Fitting an antibody to a polar face of a Triparma cystatin domain

This site mixes charged and polar side chains with exposed backbone and a few hydrophobic groups, spread over helix, strand and loop. A binder has to replace the hydrogen bonds to water that it displaces while still fitting closely. The target is a cystatin domain-containing protein from Triparma, and the binder is an antibody Fv. All structures and binding outcomes here are computed predictions rather than experimental measurements.

Target sequence: MTSTVTSPVCGGHSAVEITEDVIALAVSLKSDVENTLSSEFETFEPVGMTTQVVAGTVYHVKINTGSDHVHARIFKPLPHTGAPATLQKAVGGFSAEDAIAPL

Starting antibody: VH: QVQLVESGPGRVKPSQTLSLTCTVSGDSISTRGNYWNWIRQPAGKELEWIGRIDSSGKSYYNPSLKSRVTISVDRSKNEFSLTLNSVTAADTAVYFCGRGKGQPYFDYWGQGTLVTVSS VL: AIQMTQSPSTLSASVGDRVTITCRASQDIYDNLAWYQQKPGKAPKLLIYDATSLQSGVPTRFSGSGSGTEFTLTISSLQPDDFASYYCQQYHNGVTFGRGTKVEIK

Predicted structure:
């Protein structure tokens, strides 16, 4: 099952195993993350996530960049809107052991 | 407490190279997640970000200056440096070094050093 | 590049006044905005990050608000130490600063 895990409680964050769909989503936003952090990454491996159901889905994605980990806040609108996903915020300087928390 | 101090010549002739050093105390230049930045401010004008270097030695520059700029680290001295080639009068400014942490806003700044480009 | 439009450029105020400074981004920057205070001959000092978060050691009379494209720095009761220039800075795509707002004694 590749669907985003949905919580019955709107606005709550659920920690889930990252899916191939969300890996692809995060990779599609690599240049946005680089521009937000003023960085160029040779390694960009999404490794974890949390989800929050809103009018769409807010993901917090944990990304291995080689030298550190980045946490990225990504909004994916509901499909019928036709709107693209957007990067809202990125924060670097995390370790592999740092838990994902809402940005 | 973290302190940053700029040093270098106060005057550089046109077409020459501006070189500045920022000495860091109270923190290690090698700490993960720290970004070491150069920012400048011409008299009465807006602040301009020049570029940064991270703890791994990777640098990133303002596109408007990228062709002339190099930022480097000296881990043994706990310092990072700015080199700006082919300067003109437009490069006259107060130069600040700054620390970013996880994001490119700056929680510690040096006091700044005036660099004048003149014959 | 994201342009930051800051207003007003100069503001005259008295001690005790409520002061409001506005910063507008040319595109959505979400909450990726910082505010700085700068006194003549000194480095900028970080006041606010992430649009609304108060930096440690900054007096609570300073507050930030807004998201998206419109942002406000508020000083609830101006003190003598607050006469300075104030700058916004975006960090959503690259780094750009506003042109500043000078707060002067009336």
């Amino acid at each position: 099952m590749t669907s985003t895990v949905t919580s019955p409680v709107c606005g709550g964050h659920s920690a889930v195993e990252i899916t191939e769909d969300v890996i692809a989503l995060a990779v599609s936003l690599k240049s946005d993350v680089e521009n937000t952090l003023s960085s160029e990454f040779e390694t960009f491996e999404p490794v974890g996530m949390t989800t929050q159901v809103v009018a769409g889905t807010v993901y917090h994605v944990k990304i291995n960049t080689g030298s550190d980990h980045v946490h990225a806040r990504i909004f994916k609108p509901l499909p019928h809107t036709g709107a693209p996903a957007t990067l809202q915020k990125a924060v670097g300087g995390f370790s592999a052991e740092d838990a994902i928390a809402p940005l | 407490q973290v302190q940053l101090v700029e040093s270098g010549p106060g005057r550089v002739k046109p077409s020459q190279t501006l070189s500045l050093t920022c000495t860091v105390s109270g923190d290690s230049i090698s700490t993960r997640g720290n970004y070491w930045n150069w920012i400048r401010q011409p008299a009465g004008k807006e602040l301009e970000w020049i570029g940064r270097i991270d703890s791994s030695g990777k640098s990133y520059y303002n596109p408007s200056l990228k062709s002339r700029v190099t930022i480097s680290v000296d881990r043994s001295k706990n310092e990072f440096s700015l080199t700006l080639n082919s300067v003109t009068a437009a490069d006259t400014a107060v130069y600040f070094c700054g620390r970013g942490k996880g994001q490119p806003y700056f929680d510690y700044w040096g006091q700044g050093t005036l660099v004048t480009v003149s014959s | 590049a994201i342009q930051m439009t800051q207003s007003p450029s100069t503001l005259s105020a008295s001690v005790g006044d409520r002061v409001t400074i506005t910063c507008r981004a040319s595109q959505d920057i979400y909450d990726n905005l910082a505010w700085y205070q700068q006194k003549p001959g000194k480095a900028p000092k970080l006041l606010i990050y992430d649009a609304t978060s108060l930096q440690s050691g900054v007096p609570t009379r300073f507050s930030g608000s807004g998201s998206g494209t419109e942002f406000t720095l508020t000083i609830s009761s101006l003190q003598p130490d607050d006469f300075a220039s104030y700058y916004c800075q975006q960090y959503h795509n690259g780094v750009t600063f506003g042109r500043g707002t000078k707060v002067e004694i009336k």

HC and LC mark the antibody's heavy and light chains, each numbered sequentially. Residues without a chain label belong to the target.

Round 1 pairs LC D31->E in CDR-L1 with LC Y91->H in CDR-L3. The aspartate forms salt bridges with R73 and K89, while the tyrosine only grazes T36 and K89. The variant is expected to be a stronger binder and becomes the running best. LC E31 keeps both bridges and also lies against K89, and the backbone of LC H91 hydrogen-bonds to T36. Glutamate's extra reach may suit the long basic side chains, though either substitution could be responsible.

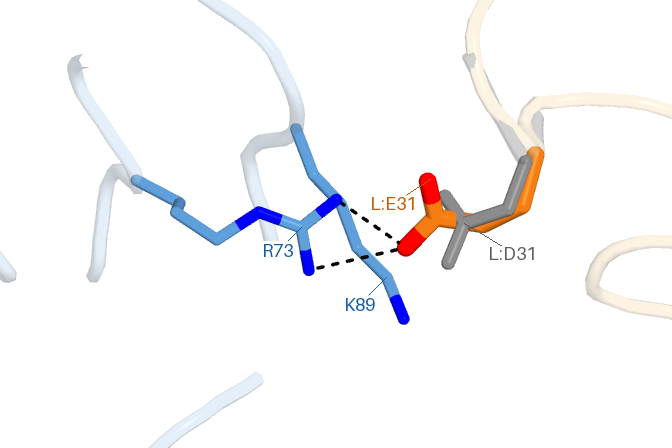
LC D31->E beside R73 and K89, with the old side chain gray, the new one orange and the target blue. Here and below, any dashes link polar atoms that lie close in one sampled model; the discussion ignores those that don't recur across predictions.

Round 2 makes HC Y60->W, LC Y30->F and LC H92->Y. HC Y60, in CDR-H2, rests on the S38 to E40 loop. Both LC residues touch Q88, with LC Y30 also hydrogen-bonding to T86 and the LC H92 backbone to T36. Together these are predicted to be helpful, and all three carry forward. HC W60 adds a hydrogen bond to the E40 backbone, LC Y92 adds bonds to the L87 and T36 backbones, and LC F30 stays on Q88 without the T86 bond. Aromatics that both cover the surface and satisfy backbone groups plausibly explain the gain.

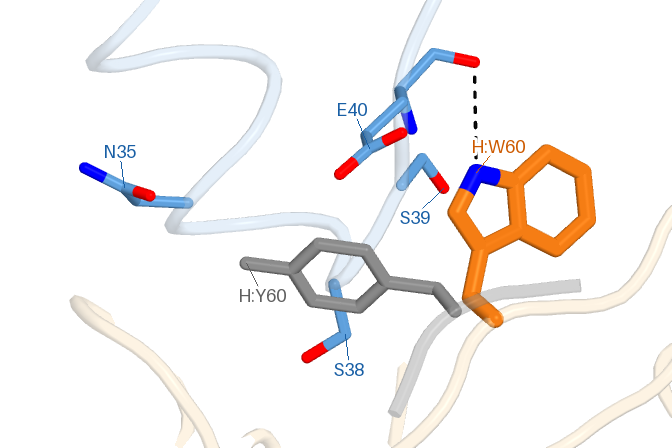
HC Y60->W with target N35, S38, S39 and E40.

Round 3 tries HC R52->E and HC G102->S. The CDR-H2 arginine hydrogen-bonds to S39 and the L37 backbone, and the CDR-H3 glycine pairs backbone to backbone with G92. The result is expected to be a much weaker binder. HC S102 adds contact with G92, but HC E52 merely touches S38. Swapping a hydrogen-bond donor for an acid near a loop carrying E40 and E42 is the likelier problem.

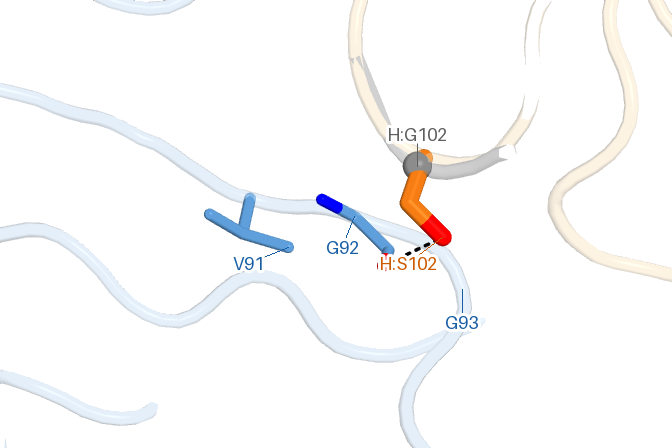
HC G102->S with target V91, G92 and G93.

Round 4 tests HC Q103->Y alone, replacing a glutamine that sits against V91 and hydrogen-bonds to the A90 backbone. This is predicted to be harmful. The tyrosine keeps the V91 contact but loses the bond, suggesting that a flexible amide fits this strand better than a rigid ring.

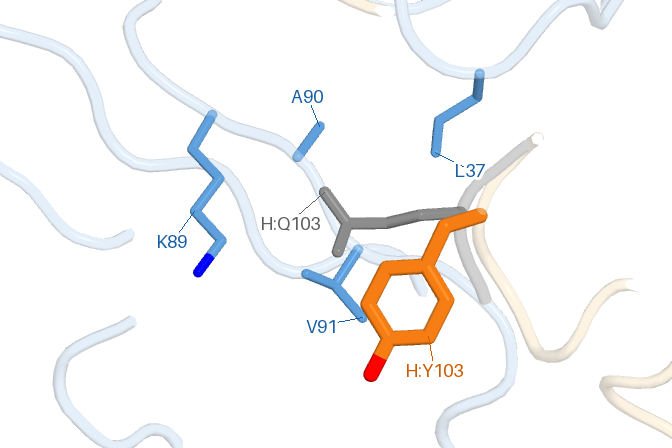
HC Q103->Y with target L37, K89, A90 and V91.

Round 5 combines HC G33->L, HC R52->F and LC F30->Y. The CDR-H1 glycine skims G93, the arginine bonds to L37 and S39, and the phenylalanine rests on Q88. A much weaker binder is expected. HC L33 reaches D68 and G92, and LC Y30 regains its T86 bond, but HC F52 only leans on S38. As in round 3, losing the arginine's hydrogen bonds is a likely cost.

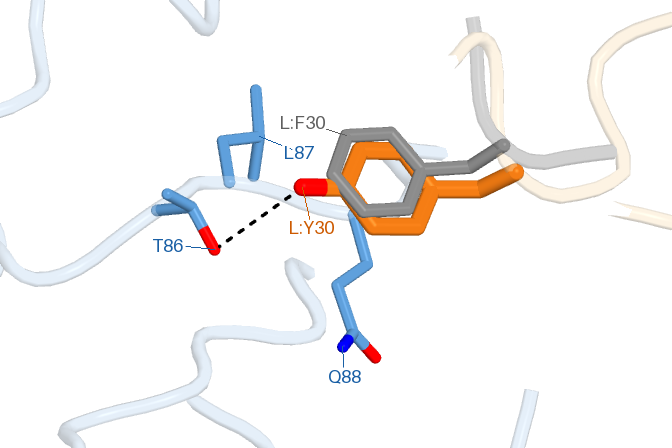
LC F30->Y with target T86, L87 and Q88.

In round 6, HC W60->Y accompanies HC Q103->Y. The tryptophan covers S39 and E40 and bonds to the E40 backbone, while the glutamine engages A90 and V91. The pair is predicted to be harmful. Both tyrosines keep surface contact but lack the backbone hydrogen bonds. Since HC Q103->Y already costs something alone, the tryptophan's own worth stays unclear.

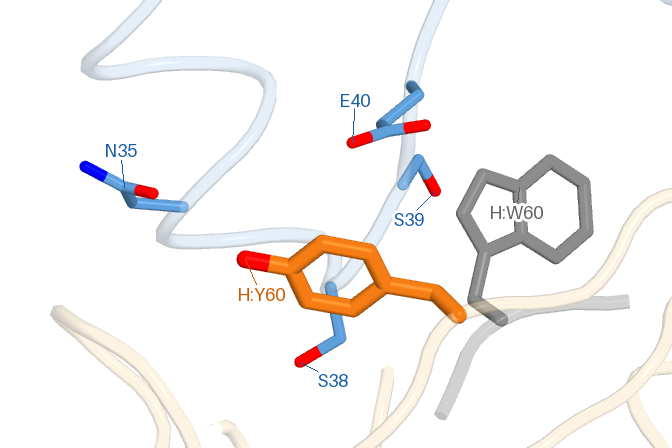
HC W60->Y with target N35, S38, S39 and E40.

Round 7 brings HC R32->F, HC Y35->W and HC P104->R. The old residues respectively touch S95, hydrogen-bond to D68, and nestle against L37 and S38. This variant is expected to be a weaker binder. HC F32 spreads over D68, F94 and S95, HC W35 meets L37 and G92, and HC R104 bonds to S38. However, the HC Q103 bond to A90 and two CDR-L3 bonds to T36 disappear, so the added bulk may displace neighbouring loops.

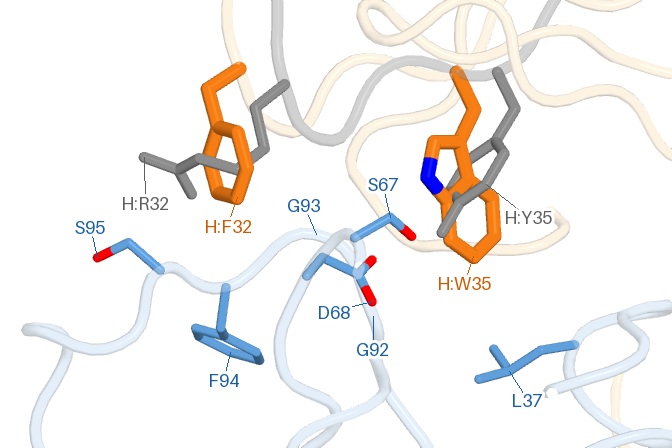
HC R32->F and HC Y35->W with target L37, D68, G92, F94 and S95.

Round 8 applies HC P104->T, LC F30->W and LC E31->Y, at positions that contact L37 and S38, Q88, and the R73/K89 pair, respectively. The combination is predicted to be very harmful. No reliable binding arrangement emerges, so there are no new contacts to read. Removing the acid that serves two positive charges is one plausible cause.

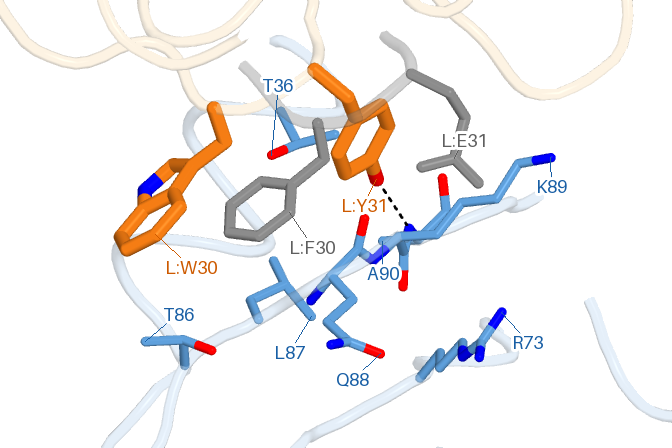
LC E31->Y and LC F30->W with target R73, T86, Q88 and K89.

Round 9 makes HC Y35->F, removing the hydroxyl at a position bonded to D68, and LC F30->L, replacing the ring on Q88. The expectation is a weaker binder. HC F35 now touches G92 and G93, and LC L30 still meets Q88, but LC E31 loses its bridge to K89. Perhaps leucine supports that neighbour less well, though the two substitutions cannot be separated.

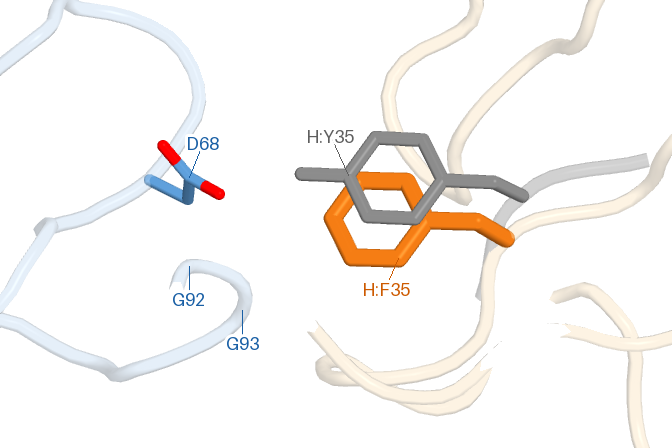
HC Y35->F with target D68, G92 and G93.

Round 10 is HC K101->W, at a CDR-H3 position with no consistent target contact. It is predicted to be harmless, with no clear gain, and is not kept. The tryptophan lands on G93 and F94, so extra contact at this edge apparently adds little.

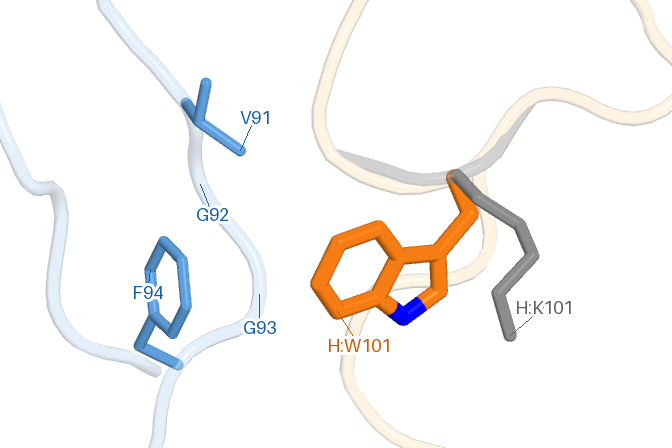
HC K101->W with target V91, G92, G93 and F94.

Round 11 tries HC N34->Y in CDR-H1, where the asparagine also lacks a regular partner on the target. Predicted binding is essentially unchanged, and the running best stands. The tyrosine finds no partner either, which probably explains the indifference.

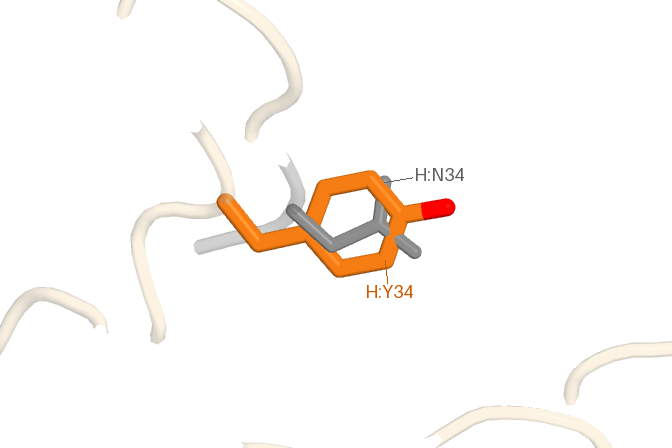
HC N34->Y, with no target residue near enough to draw.

Round 12 couples HC G33->T with LC D50->F. The glycine lightly brushes G93, and the CDR-L2 aspartate forms a salt bridge with K89. These substitutions are predicted to be harmful. HC T33 touches G93 and LC F50 lies on K89 and V91, while HC Q103 loses its A90 bond. Covering a lysine while removing one of its counter-charges is probably a poor trade.

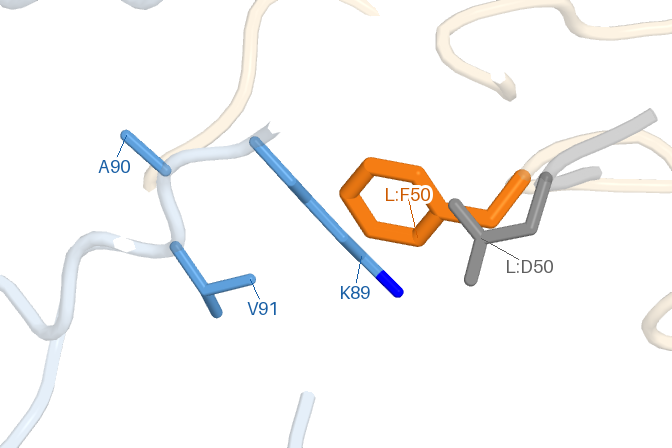
LC D50->F with target K89, A90 and V91.

Round 13 makes HC P104->R, LC F30->R and LC G94->K. The proline contacts L37 and S38, the phenylalanine contacts Q88, and the glycine pairs with the N35 backbone. The design is expected to be a far weaker binder, and the model cannot place it confidently. Added positive charge facing a site with R73 and K89, or crowding at the former glycine, could be to blame.

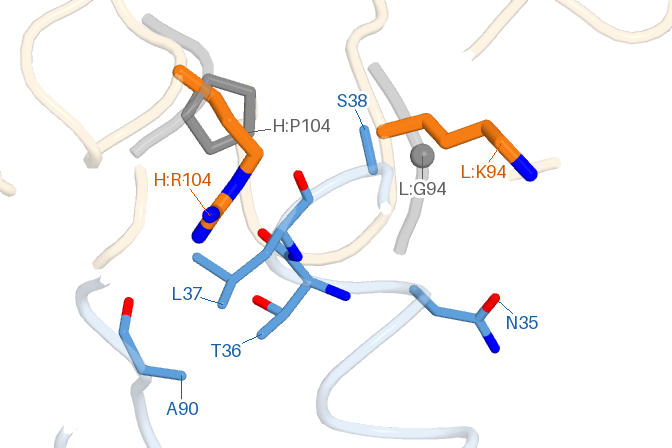
HC P104->R and LC G94->K, laid onto the earlier design's pose, with target N35, T36, L37 and S38.

Round 14 takes HC G102->S alone, changing the glycine whose backbone pairs with G92. It is predicted to be helpful and gives the new running best. The serine both touches G92 and hydrogen-bonds to its backbone, a sensible fit for a small polar group against a residue with no side chain. This also points to HC R52->E as the problem in round 3. The HC Y35 bond to D68 and the HC W60 bond to E40 vanish here, so neither seems essential.

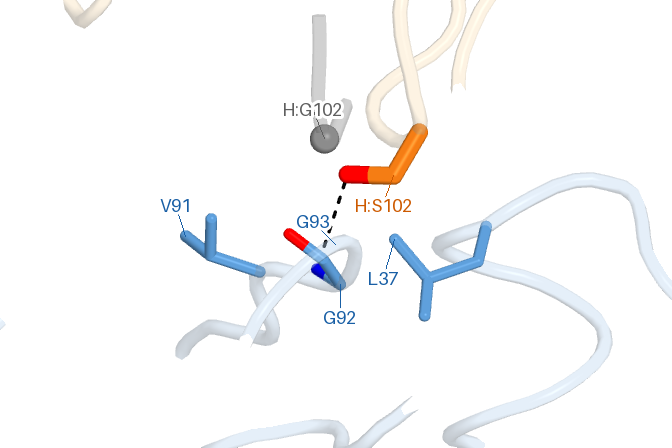
HC G102->S with target L37, V91, G92 and G93.

Round 15 tries HC R32->L and LC F30->R. In the running best, that arginine bonds to the S67 backbone and the phenylalanine sits on Q88. Together they are predicted to be very harmful. HC L32 hardly reaches S67. LC R30 keeps Q88 and bonds to the L87 backbone, but LC E31 loses K89 and LC N32 loses its bond to the Q88 backbone. The new arginine may be disturbing the neighbouring charge pairing.

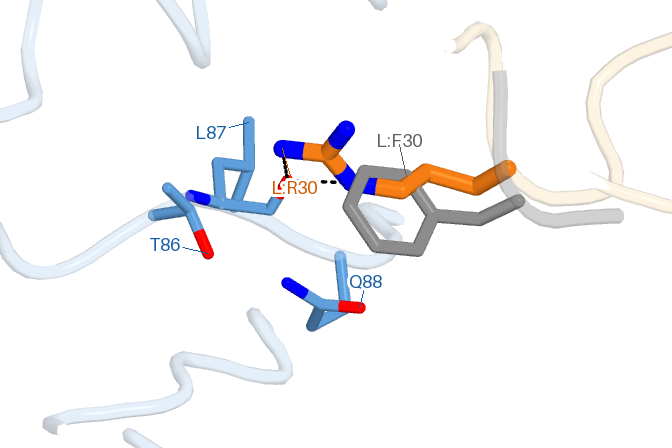
LC F30->R with target T86, L87 and Q88.

Round 16 makes LC N32->P, LC Y92->Q and LC N93->T. LC N32 bonds to the Q88 backbone, LC Y92 covers L87 and Q88 while bonding to T36 and L87, and LC N93 touches N35. This one is expected to be a much weaker binder. LC T93 keeps N35 and LC Q92 pairs with the T36 backbone, but LC P32 only grazes T36. Giving up these holds on L87 and Q88 probably accounts for much of the loss.

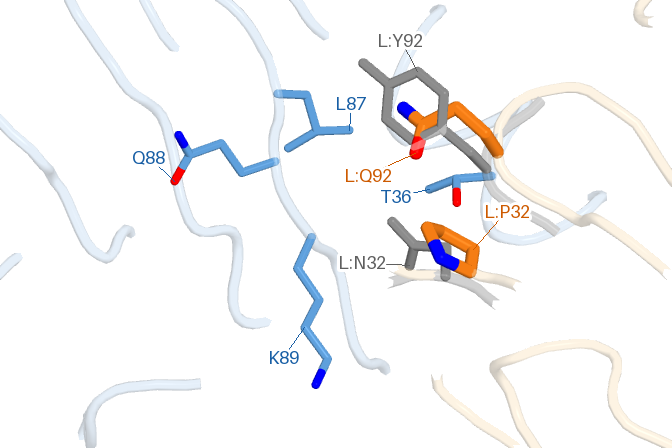
LC Y92->Q and LC N32->P with target T36, L87, Q88 and K89.

The overall best is the round 14 design, expected to be a much stronger binder than the start, with a confidently modelled interface. It carries HC Y60->W and G102->S, plus LC Y30->F, D31->E, Y91->H and H92->Y.

Final antibody: VH: QVQLVESGPGRVKPSQTLSLTCTVSGDSISTRGNYWNWIRQPAGKELEWIGRIDSSGKSWYNPSLKSRVTISVDRSKNEFSLTLNSVTAADTAVYFCGRGKSQPYFDYWGQGTLVTVSS VL: AIQMTQSPSTLSASVGDRVTITCRASQDIFENLAWYQQKPGKAPKLLIYDATSLQSGVPTRFSGSGSGTEFTLTISSLQPDDFASYYCQQHYNGVTFGRGTKVEIK

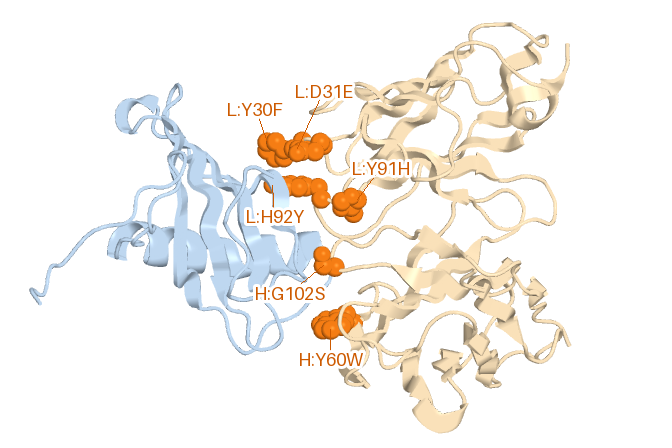
The final complex, with the target pale blue, the antibody pale orange and side chains that differ from the start as orange spheres.

The predictions favor a binder that satisfies this target's backbone and basic side chains. That means acids at LC 31 and LC 50 for R73 and K89, aromatics at LC 30 and LC 92 over Q88, and LC N32 bonding to the same strand, while the CDR-L3 backbone holds N35 and T36. On the heavy chain, they favor arginine at HC 52 and an aromatic at HC 60 along L37 to E40, serine at HC 102 against G92, glutamine at HC 103 for A90 and V91, and the compact HC P104 against L37. Several of these preferences rest on grouped substitutions and are tentative. The moves to avoid appear to be removing those acids or HC R52, putting positive charge at LC 30, and trading hydrogen bonds for bulk. Larger rings at HC 34 or HC 101 bring no predicted benefit.